The target was a PilZ domain-containing protein from Oceanospirillaceae.

Target sequence: MVSNPVNQREHPRFQPRQTISCQDLDGRISGRVMNLSESGFMLMSNAPSDVNESLIFRLELPLTPPHQITITSETIWCQKSSYSDEYGIGIQITQIDDLAYAALRRFLGDTNQATAA

Starting antibody Fv, numbered sequentially along each chain: VH: DVQLQESGPSLVKPSQTLSLTCSVTGDSITINRWSWIRKFPGNRLEYMGYVDANDNTYYNPSLKSRISITRDTSKNQYYLDLNSVTTEDTATYYCANNFFEYWGQGTLVTVSA VL: DIVLTQSPATLSVTPGNSVSLSCRASQSIEELLHWYQQKSHESPRLLIKFADDRESGIPSRFSGSGSGTDFTLSINSVETEDFGMYFCQQSYGGHKTFGGGTKLEIK

A model of the two together, with the target as the first chain:
């Protein structure tokens, strides 16, 4: 069951040109970011997440110099791959501090680092 | 579109509690931070604080003993309570979203005997 | 507290001319400085975030620059709708602060 988000904005998604590693604070979920926006991302992980689970992720943005950001999130969907033991996980960002948001915005605006999906 | 609207009394007596409501449409208050800002006579703006997605709060140190910011996610509303007001708390009060992209219309609150 | 000092306090300009508004921080705030416009009887309107990132819907005649302690809002070819108050605001510190404002007026 997907709760209908009340009046949420959609942001453009970008595919990173370099692997962005992603790990929750407890280390249970780790993987790579497949696409990313100001409001969310999709990751491929070896571990599942339950819908509506709240997690804090660390993302390694490939900026110069590399920059780790921390975000608070909610799992929107999780699907097991038909051809591997991986899970696709759709994540909504629910909280991000100003410095991390600035770094995210710099990354998304850098056409050498991300392409529009 | 995201819209915020302040509501509450326009006149409060000294020593009472100023209580305001921010009603939000077009976005969910369960995500991000939701802030209160006030503007004094003479155009000075002061950040008051926020409540976030986990009910954590930040309060301006100058107000910390008197301020409370809370929310009701079922109504998509958040609230300001400012205790023990004086005439120096006379200001226009605004609510604003994360990163202050959207502001309410503002409500003038006068503190007077 | 991080103090933001805006200058000049008042700036008189003939429409069509260009202006620059200054905001100086009492310590480095990196690029975490934001600009707002407030016209009479209106709420503040975000113009520029993170020093130079123009908000969606803001005319291209508005631009921002600077980092560290010295920041500038530029308005190329001022239009009559641009008159009003302009505030800078920093989000580097735990406590956000605003500058005292610059009044842009016709003359």
């Amino acid at each position: 069951m997907v709760s209908n988000p009340v009046n949420q904005r959609e942001h453009p998604r970008f595919q990173p040109r370099q692997t962005i590693s992603c790990q929750d604070l407890d280390g249970r979920i780790s993987g790579r970011v497949m696409n990313l926006s100001e409001s969310g991302f999709m990751l491929m992980s070896n571990a599942p997440s339950d819908v509506n689970e709240s997690l804090i992720f660390r993302l390694e943005l490939p900026l110069t110099p590399p920059h780790q950001i921390t975000i608070t999130s909610e799992t929107i969907w999780c699907q097991k791959s038909s051809y591997s033991d991986e899970y696709g996980i759709g994540i909504q960002i629910t909280q991000i501090d100003d410095l991390a948001y600035a770094a995210l915005r710099r990354f998304l605006g850098d056409t050498n680092q991300a392409t529009a999906a | 579109d995201v819209q915020l609207q302040e509501s509450g009394p326009s006149l409060v007596k000294p020593s009472q509690t100023l209580s305001l409501t921010c009603s939000v449409t077009g976005d969910s208050i369960t995500i991000n931070r939701w802030s209160w800002i006030r503007k004094f006579p003479g155009n000075r703006l002061e950040y008051m604080g926020y409540v976030d997605a986990n009910d954590n709060t930040y309060y301006n140190p100058s107000l910390k003993s008197r301020i409370s910011i809370t929310r009701d996610t079922s109504k998509n509303q958040y609230y300001l309570d400012l205790n023990s007001v004086t005439t120096e708390d006379t200001a226009t009060y605004y609510c604003a979203n994360n990163f202050f992209e959207y502001w309410g219309q503002g409500t003038l609150v006068t503190v007077s005997a | 507290d991080i103090v933001l000092t805006q200058s000049p306090a008042t700036l008189s300009v003939t429409p069509g001319n260009s202006v620059s508004l200054s905001c100086r921080a009492s310590q480095s705030i990196e690029e975490l400085l934001h600009w707002y416009q407030q016209k009479s009887h209106e709420s503040p309107r975000l113009l520029i975030k993170f020093a130079d990132d123009r908000e969606s819907g803001i005319p291209s005649r508005f631009s921002g620059s600077g980092s560290g302690t010295d920041f500038t809002l530029s308005i190329n070819s001022v239009e009559t709708e641009d008159f009003g108050m302009y505030f800078c605001q920093q989000s580097y510190g735990g406590h956000k602060t605003f500058g005292g404002g610059t009044k842009l007026e016709i003359k």

All structures and binding outcomes described here were predicted by computation, and none was measured.

The first step changed heavy Phe99 to Asn in CDR-H3. The phenylalanine had packed against Asp98 and Tyr101 on a helix of the target. The variant was inferior by the score, and the starting design remained the baseline. No reliable binding pose emerged. A small polar amide probably could not replace the broad nonpolar face that the ring offered the helix.

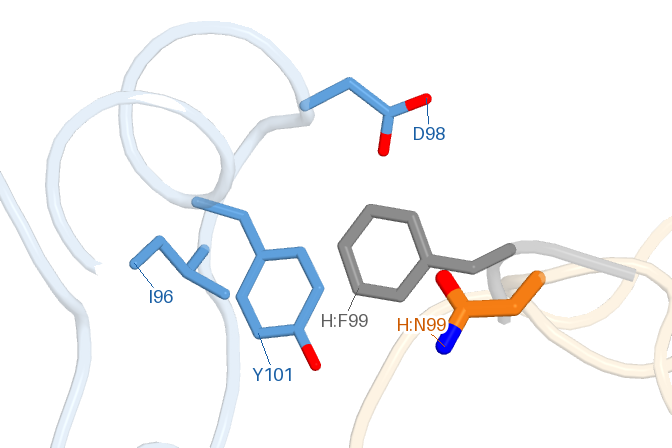
Heavy Phe99 to Asn, with the old side chain in gray, the new one in orange, and target Ile96, Asp98 and Tyr101 in blue. Here and below, any dashes link polar atoms that lie close in one sampled model; only those that persist from model to model count as bonds in the text.

The second step combined heavy Arg33 to Lys in CDR-H1 with heavy Asp52 to Gly in CDR-H2. Arg33 had only grazed target Gln95, a strand residue, while Asp52 had packed against it and hydrogen-bonded to it. The predicted effect was large and positive, and the pair entered the baseline. Lys33 packed on Gln95 and formed a salt bridge with Asp97 in the adjoining target loop, whereas Gly52 kept only a marginal contact with Gln95. Elsewhere, heavy Tyr50 gained a hydrogen bond to target Gln95, heavy Asn54 gained one to target Ser54, and light Phe50 packed on target Arg105. Removing the aspartate may have freed space and let the lysine pair with the target's acid, although the two contributions could not be separated.

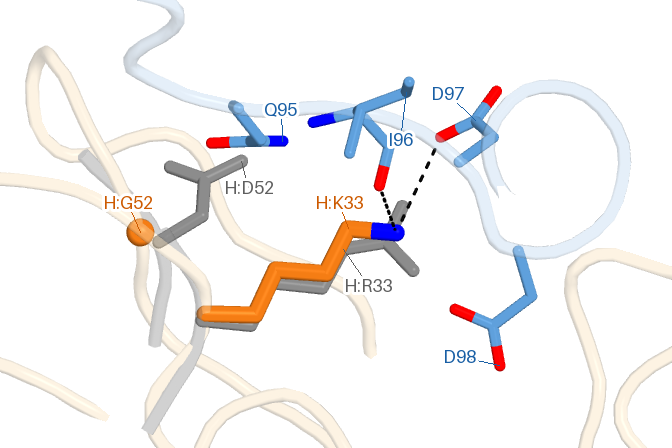
Heavy Arg33 to Lys and heavy Asp52 to Gly, beside target Gln95, Ile96, Asp97 and Asp98.

Next came heavy Asn98 to Gln in CDR-H3, together with light Gly94 to Ser in CDR-L3. Neither original residue had a persistent contact with the target. This design was predicted to bind more tightly and became the baseline. Heavy Gln98 hydrogen-bonded to the backbone of target Ile96 and to target Asp98, while light Ser94 made no steady contact and the bond from heavy Tyr50 to target Gln95 disappeared. The extra methylene plausibly brought the amide within reach of its partners, but the glutamine was not tested apart from the serine.

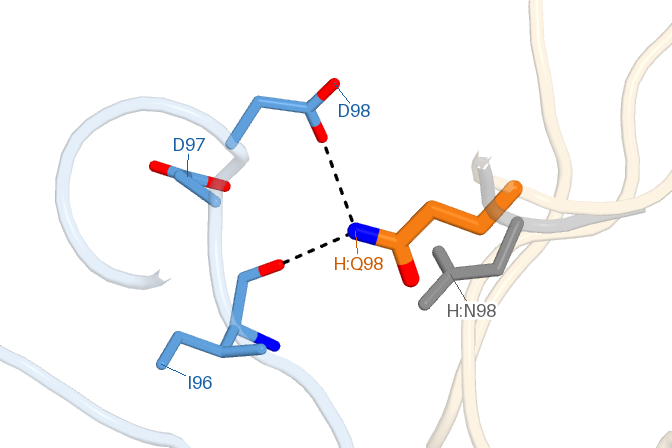
Heavy Asn98 to Gln, near target Ile96, Asp97 and Asp98.

The fourth step took heavy Gln98 to Glu, altering the amide that bonded to target Ile96 and Asp98. The result was far inferior by the score, so glutamine stayed. The model could not place this variant on the target with confidence. Glutamate has nearly the same shape, but it lacks the amide's hydrogen-bond donor and would bring a negative charge close to target Asp97 and Asp98, which likely explained the loss.

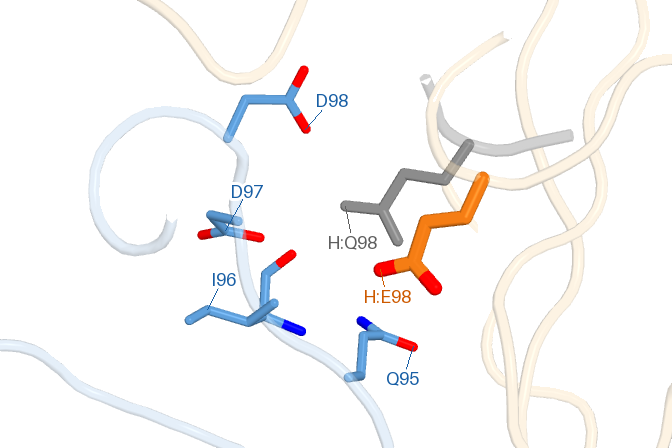
Heavy Gln98 to Glu, laid onto the earlier design's pose, with target Gln95, Ile96, Asp97 and Asp98.

Three substitutions made up the fifth step: heavy Asn56 to Asp in CDR-H2, heavy Glu101 to Gly in CDR-H3, and light Leu32 to Val in CDR-L1. Asn56 had brushed target Gln95, and Leu32 had packed on target Asp98, Leu99 and Ala102. Glu101, originally paired with target Arg9, no longer had a steady partner. The combination was superior by the score, and all three were carried forward. Asp56 hydrogen-bonded to Gln95, and heavy Ala53 gained packing on the same target residue. Val32 retained only the Leu99 contact, and Gly101 made none. A firmer hold on Gln95, whose amide can donate to a carboxylate, was one plausible source of the gain.

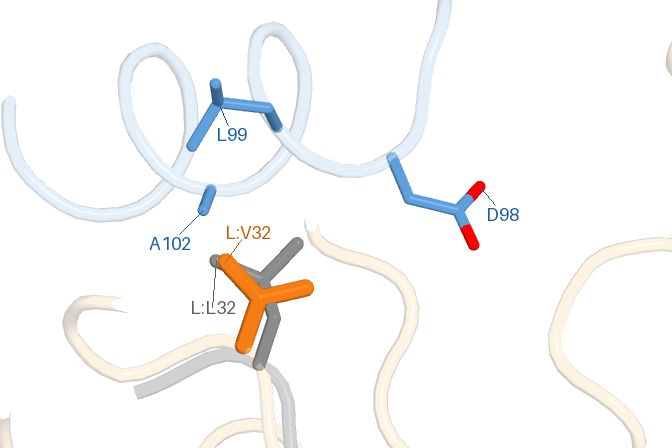
Light Leu32 to Val, facing target Asp98, Leu99 and Ala102.

In the sixth step, light Ile29 to Val shortened a CDR-L1 side chain that had no regular contact with the target. The predicted effect was negligible, and the baseline kept isoleucine. Valine also stayed clear of the target, and losing one methylene probably did little to the loop.

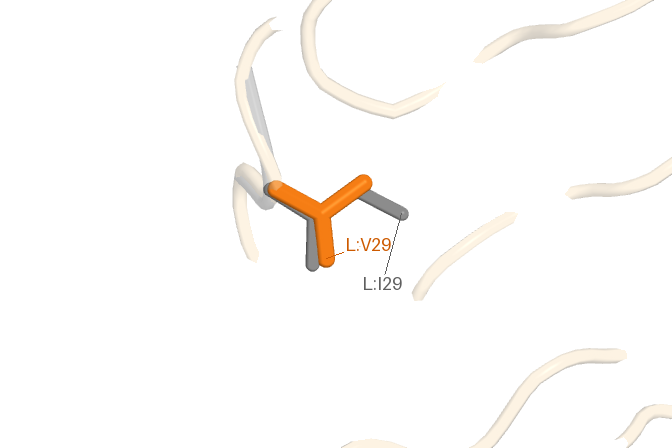
Light Ile29 to Val, with no target residue close enough to be drawn.

The seventh step paired heavy Asp27 to Asn in CDR-H1 with light Tyr92 to Phe in CDR-L3. Asp27 had by then no steady target contact, and Tyr92 packed on target Leu99. The variant was about level with the baseline by the score, and neither substitution was kept. Asn27 found no partner, and Phe92 still packed on Leu99, suggesting that this contact relied on the ring more than the hydroxyl.

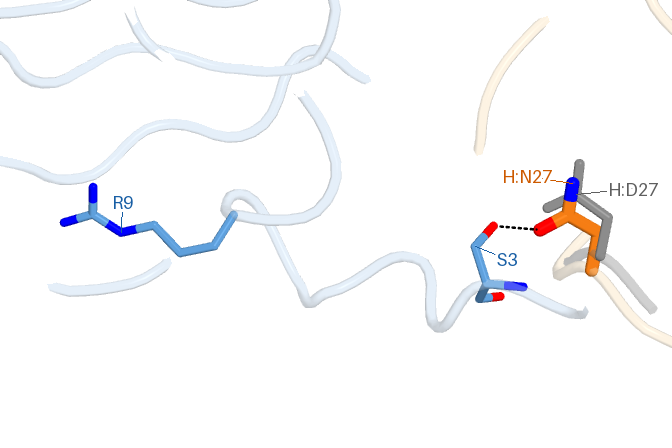
Heavy Asp27 to Asn, with target Ser3 and Arg9.

The eighth step changed two CDR-H1 neighbors, heavy Asn32 to Gly and heavy Lys33 to Arg. Asn32 had a backbone-to-backbone hydrogen bond with target Thr94, and Lys33 packed on target Gln95 and paired with target Asp97. The variant was predicted to bind more weakly and was set aside. Gly32 preserved the backbone bond, and heavy Ile31 gained packing on target Gln92. Arg33 lay against Gln95 and Asp97 but formed no salt bridge. The bulkier guanidinium may have fitted this site less well despite its equal charge, though a cost from the glycine was also possible.

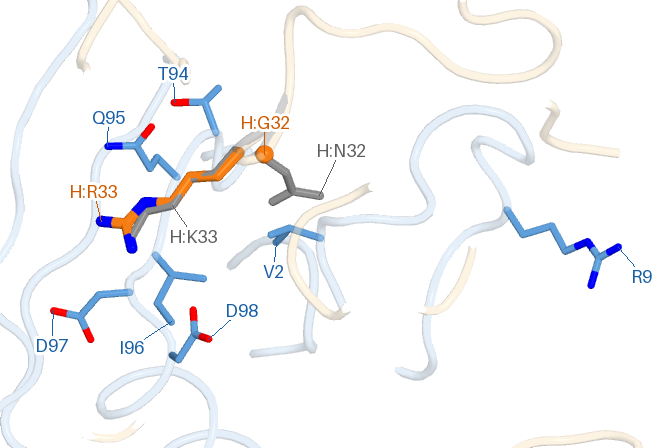
Heavy Lys33 to Arg and heavy Asn32 to Gly, with target residues including Thr94, Gln95 and Asp97.

Heavy Lys33 to Ser, heavy Phe99 to Met and light Val32 to Ala followed in one step. On the target, the lysine had engaged Gln95 and Asp97, the phenylalanine Asp98 and Tyr101, and the valine Leu99. The predicted effect was strongly negative, leaving the baseline unchanged. No dependable pose was obtained. Removing a charge, an aromatic ring and a branched nonpolar group at once probably weakened several parts of the interface, and no single substitution could be blamed.

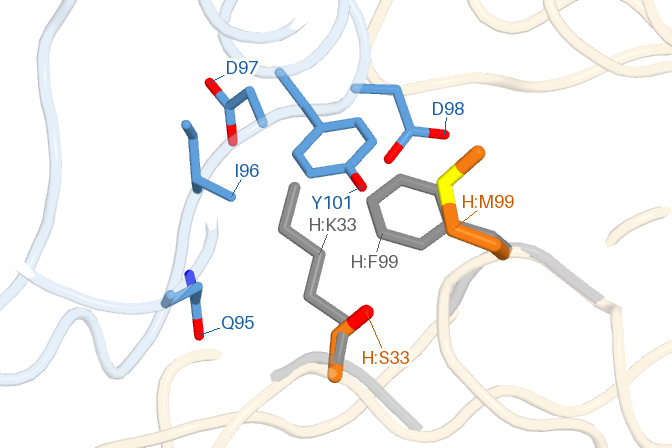
Heavy Phe99 to Met and heavy Lys33 to Ser, laid onto the earlier design's pose, with target Gln95, Ile96, Asp97, Asp98 and Tyr101.

The tenth step introduced heavy Ile31 to Lys in CDR-H1 and heavy Ala53 to Leu in CDR-H2. Both old residues packed on target Thr94, and Ala53 also packed on target Gln95 and bonded to it through the backbone. Binding was predicted to be much weaker, and the pair was dropped. Lys31 still lay on Thr94, while Leu53 kept its Gln95 contacts but traded Thr94 for target Thr72. The hydrogen bonds from heavy Asn54 to target Ser54 and from heavy Asp56 to Gln95 were lost, as was the packing of light Val32 on target Leu99. The longer side chains may have nudged the antibody out of its close fit against the strands.

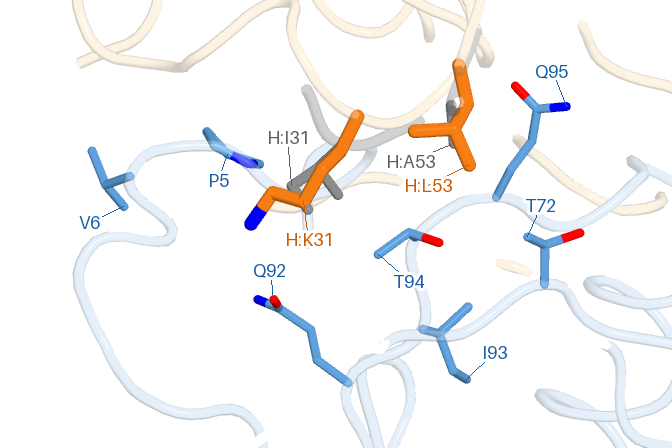
Heavy Ala53 to Leu and heavy Ile31 to Lys, with target residues including Thr72, Gln92, Thr94 and Gln95.

The eleventh step joined heavy Ala53 to Gly with light Ser91 to Tyr in CDR-L3. The alanine had rested on target Thr94 and Gln95, and the serine had packed against and hydrogen-bonded to target Asp98. By the score this design was far inferior, and both original residues stayed. Its pose was too uncertain to read contacts from. A tyrosine ring might have crowded Asp98, and glycine would have removed the methyl group lying on the strand; either could have contributed.

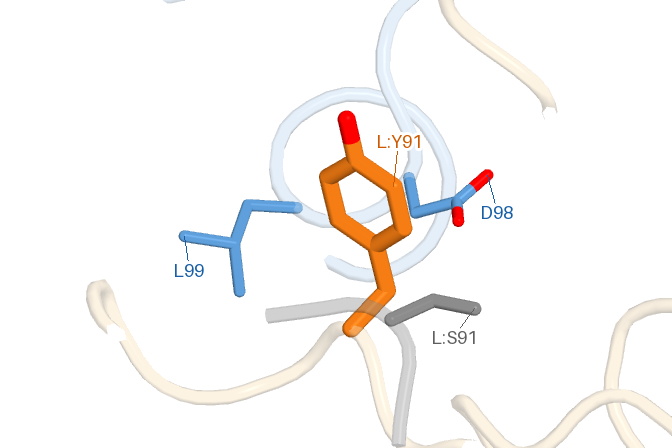
Light Ser91 to Tyr, next to target Asp98 and Leu99.

Heavy Asn32 to Gly returned in the twelfth step, this time with light Val32 to Leu. The asparagine's backbone had bonded to target Thr94, and the valine had packed on target Leu99. Predicted binding was essentially unchanged, so the baseline stood. Gly32 kept the backbone bond, Leu32 reached target Asp98, Leu99 and Ala102, and heavy Ile31 again gained target Gln92. Unless opposing effects cancelled, both substitutions were tolerated, which pointed to Arg33 as the likelier liability in the eighth step.

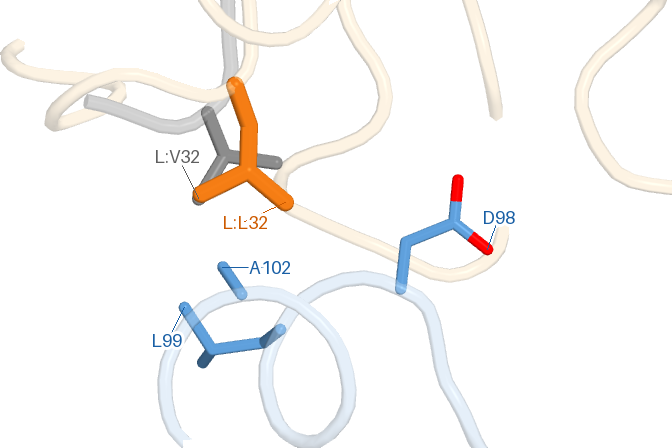
Light Val32 to Leu, facing target Asp98, Leu99 and Ala102.

The thirteenth step changed heavy Phe100 to Gly, removing a CDR-H3 ring that had no steady target contact. The predicted effect was positive, and the glycine joined the baseline. It made no contact itself, but heavy Ile31 gained packing on target Gln92, and light Glu31 on target Ala102. The benefit was presumably indirect, perhaps through a resettling of the loop or of the two chains, and the contacts did not establish the cause.

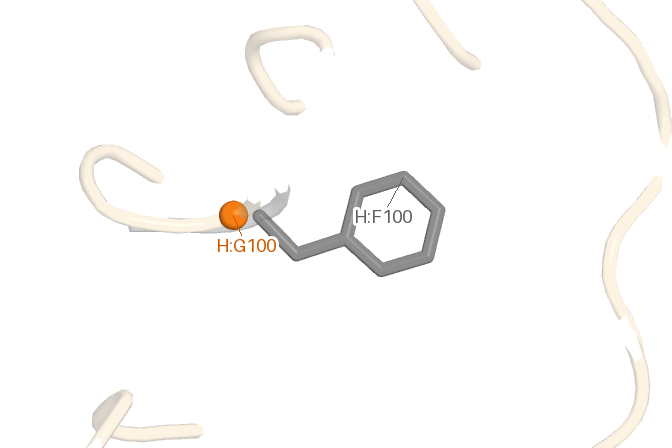
Heavy Phe100 to Gly, with no target residue near enough to be shown.

Heavy Tyr102 to Arg, also in CDR-H3, was the fourteenth step. The tyrosine had hydrogen-bonded to target Arg9 in the starting design but had since lost that contact. The two designs were comparable by the score, and tyrosine was retained. Arginine found no steady partner either, so its charge apparently mattered little here.

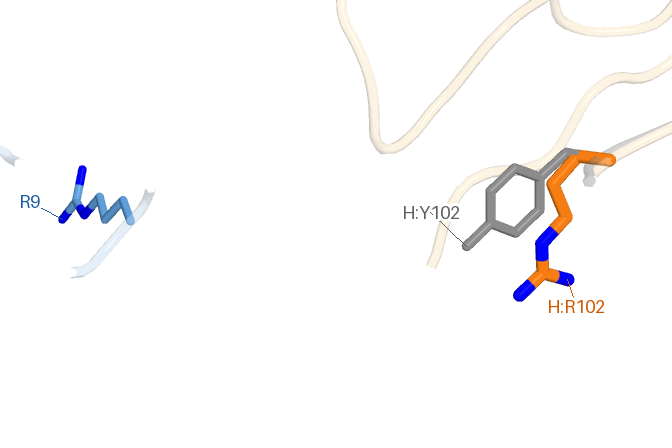
Heavy Tyr102 to Arg, with target Arg9.

The fifteenth step changed heavy Gly26 to Ala, at a CDR-H1 position with no lasting target contact. The predicted effect was neutral, and the substitution was not adopted. Alanine likewise made no contact, consistent with a position outside the interface.

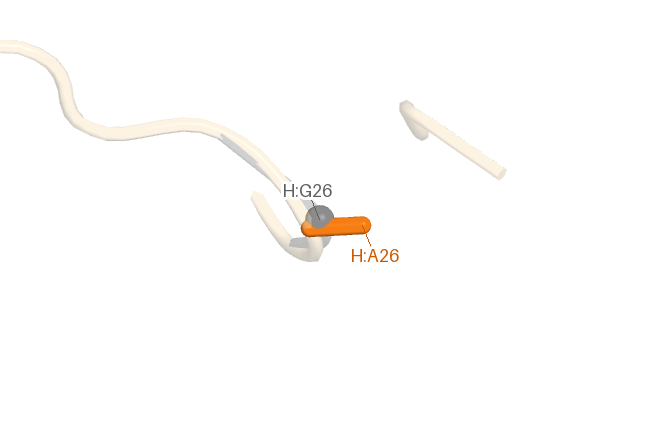
Heavy Gly26 to Ala, with no target residue within drawing range.

The best design was the baseline set in the thirteenth step, which was predicted to bind far more tightly than the start and had a confidently modelled interface. Its heavy chain carried Arg33 to Lys, Asp52 to Gly, Asn56 to Asp, Asn98 to Gln, Phe100 to Gly and Glu101 to Gly, and its light chain carried Leu32 to Val and Gly94 to Ser.

Final sequences: VH: DVQLQESGPSLVKPSQTLSLTCSVTGDSITINKWSWIRKFPGNRLEYMGYVGANDDTYYNPSLKSRISITRDTSKNQYYLDLNSVTTEDTATYYCANQFGGYWGQGTLVTVSA VL: DIVLTQSPATLSVTPGNSVSLSCRASQSIEEVLHWYQQKSHESPRLLIKFADDRESGIPSRFSGSGSGTDFTLSINSVETEDFGMYFCQQSYGSHKTFGGGTKLEIK

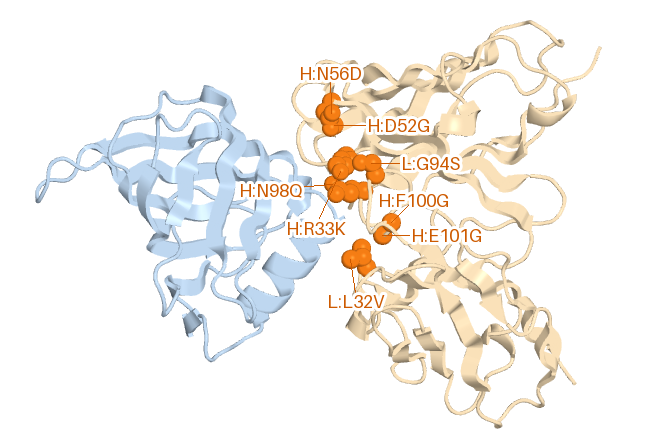
The final complex, with the target in pale blue, the antibody in pale orange, and side chains that differ from the start as orange spheres.

The predictions favored a binder spanning the target's strand at Gln92 to Gln95, the loop at Ile96 and Asp97, and the helix from Asp98 to Arg106. Along the strand, they favored close packing by heavy Ile31 and a small heavy Ala53, a backbone bond from heavy position 32 to Thr94, and hydrogen bonds from heavy Asp56 to Gln95 and from heavy Asn54 to the target's nearby Ser54. The target's acidic pair was best met by donors and positive charges: heavy Lys33 for Asp97, and heavy Gln98, light Ser91 and light Lys96 for Asp98. The helix took nonpolar packing from heavy Phe99 and light Phe50 on Tyr101, and from light Val32 or Leu32 and a ring at light position 92 on Leu99. Its Arg105 and Arg106 paired with light Asp53 and light Glu31, respectively. Away from direct contact, glycine was preferred to phenylalanine at heavy position 100.

The predictions most clearly disfavored an acid at heavy position 98 and a small polar residue at heavy position 99. With less certainty, because these substitutions came in combinations, they also disfavored replacing heavy Lys33, Ile31 or Ala53, and putting a bulky side chain at light position 91.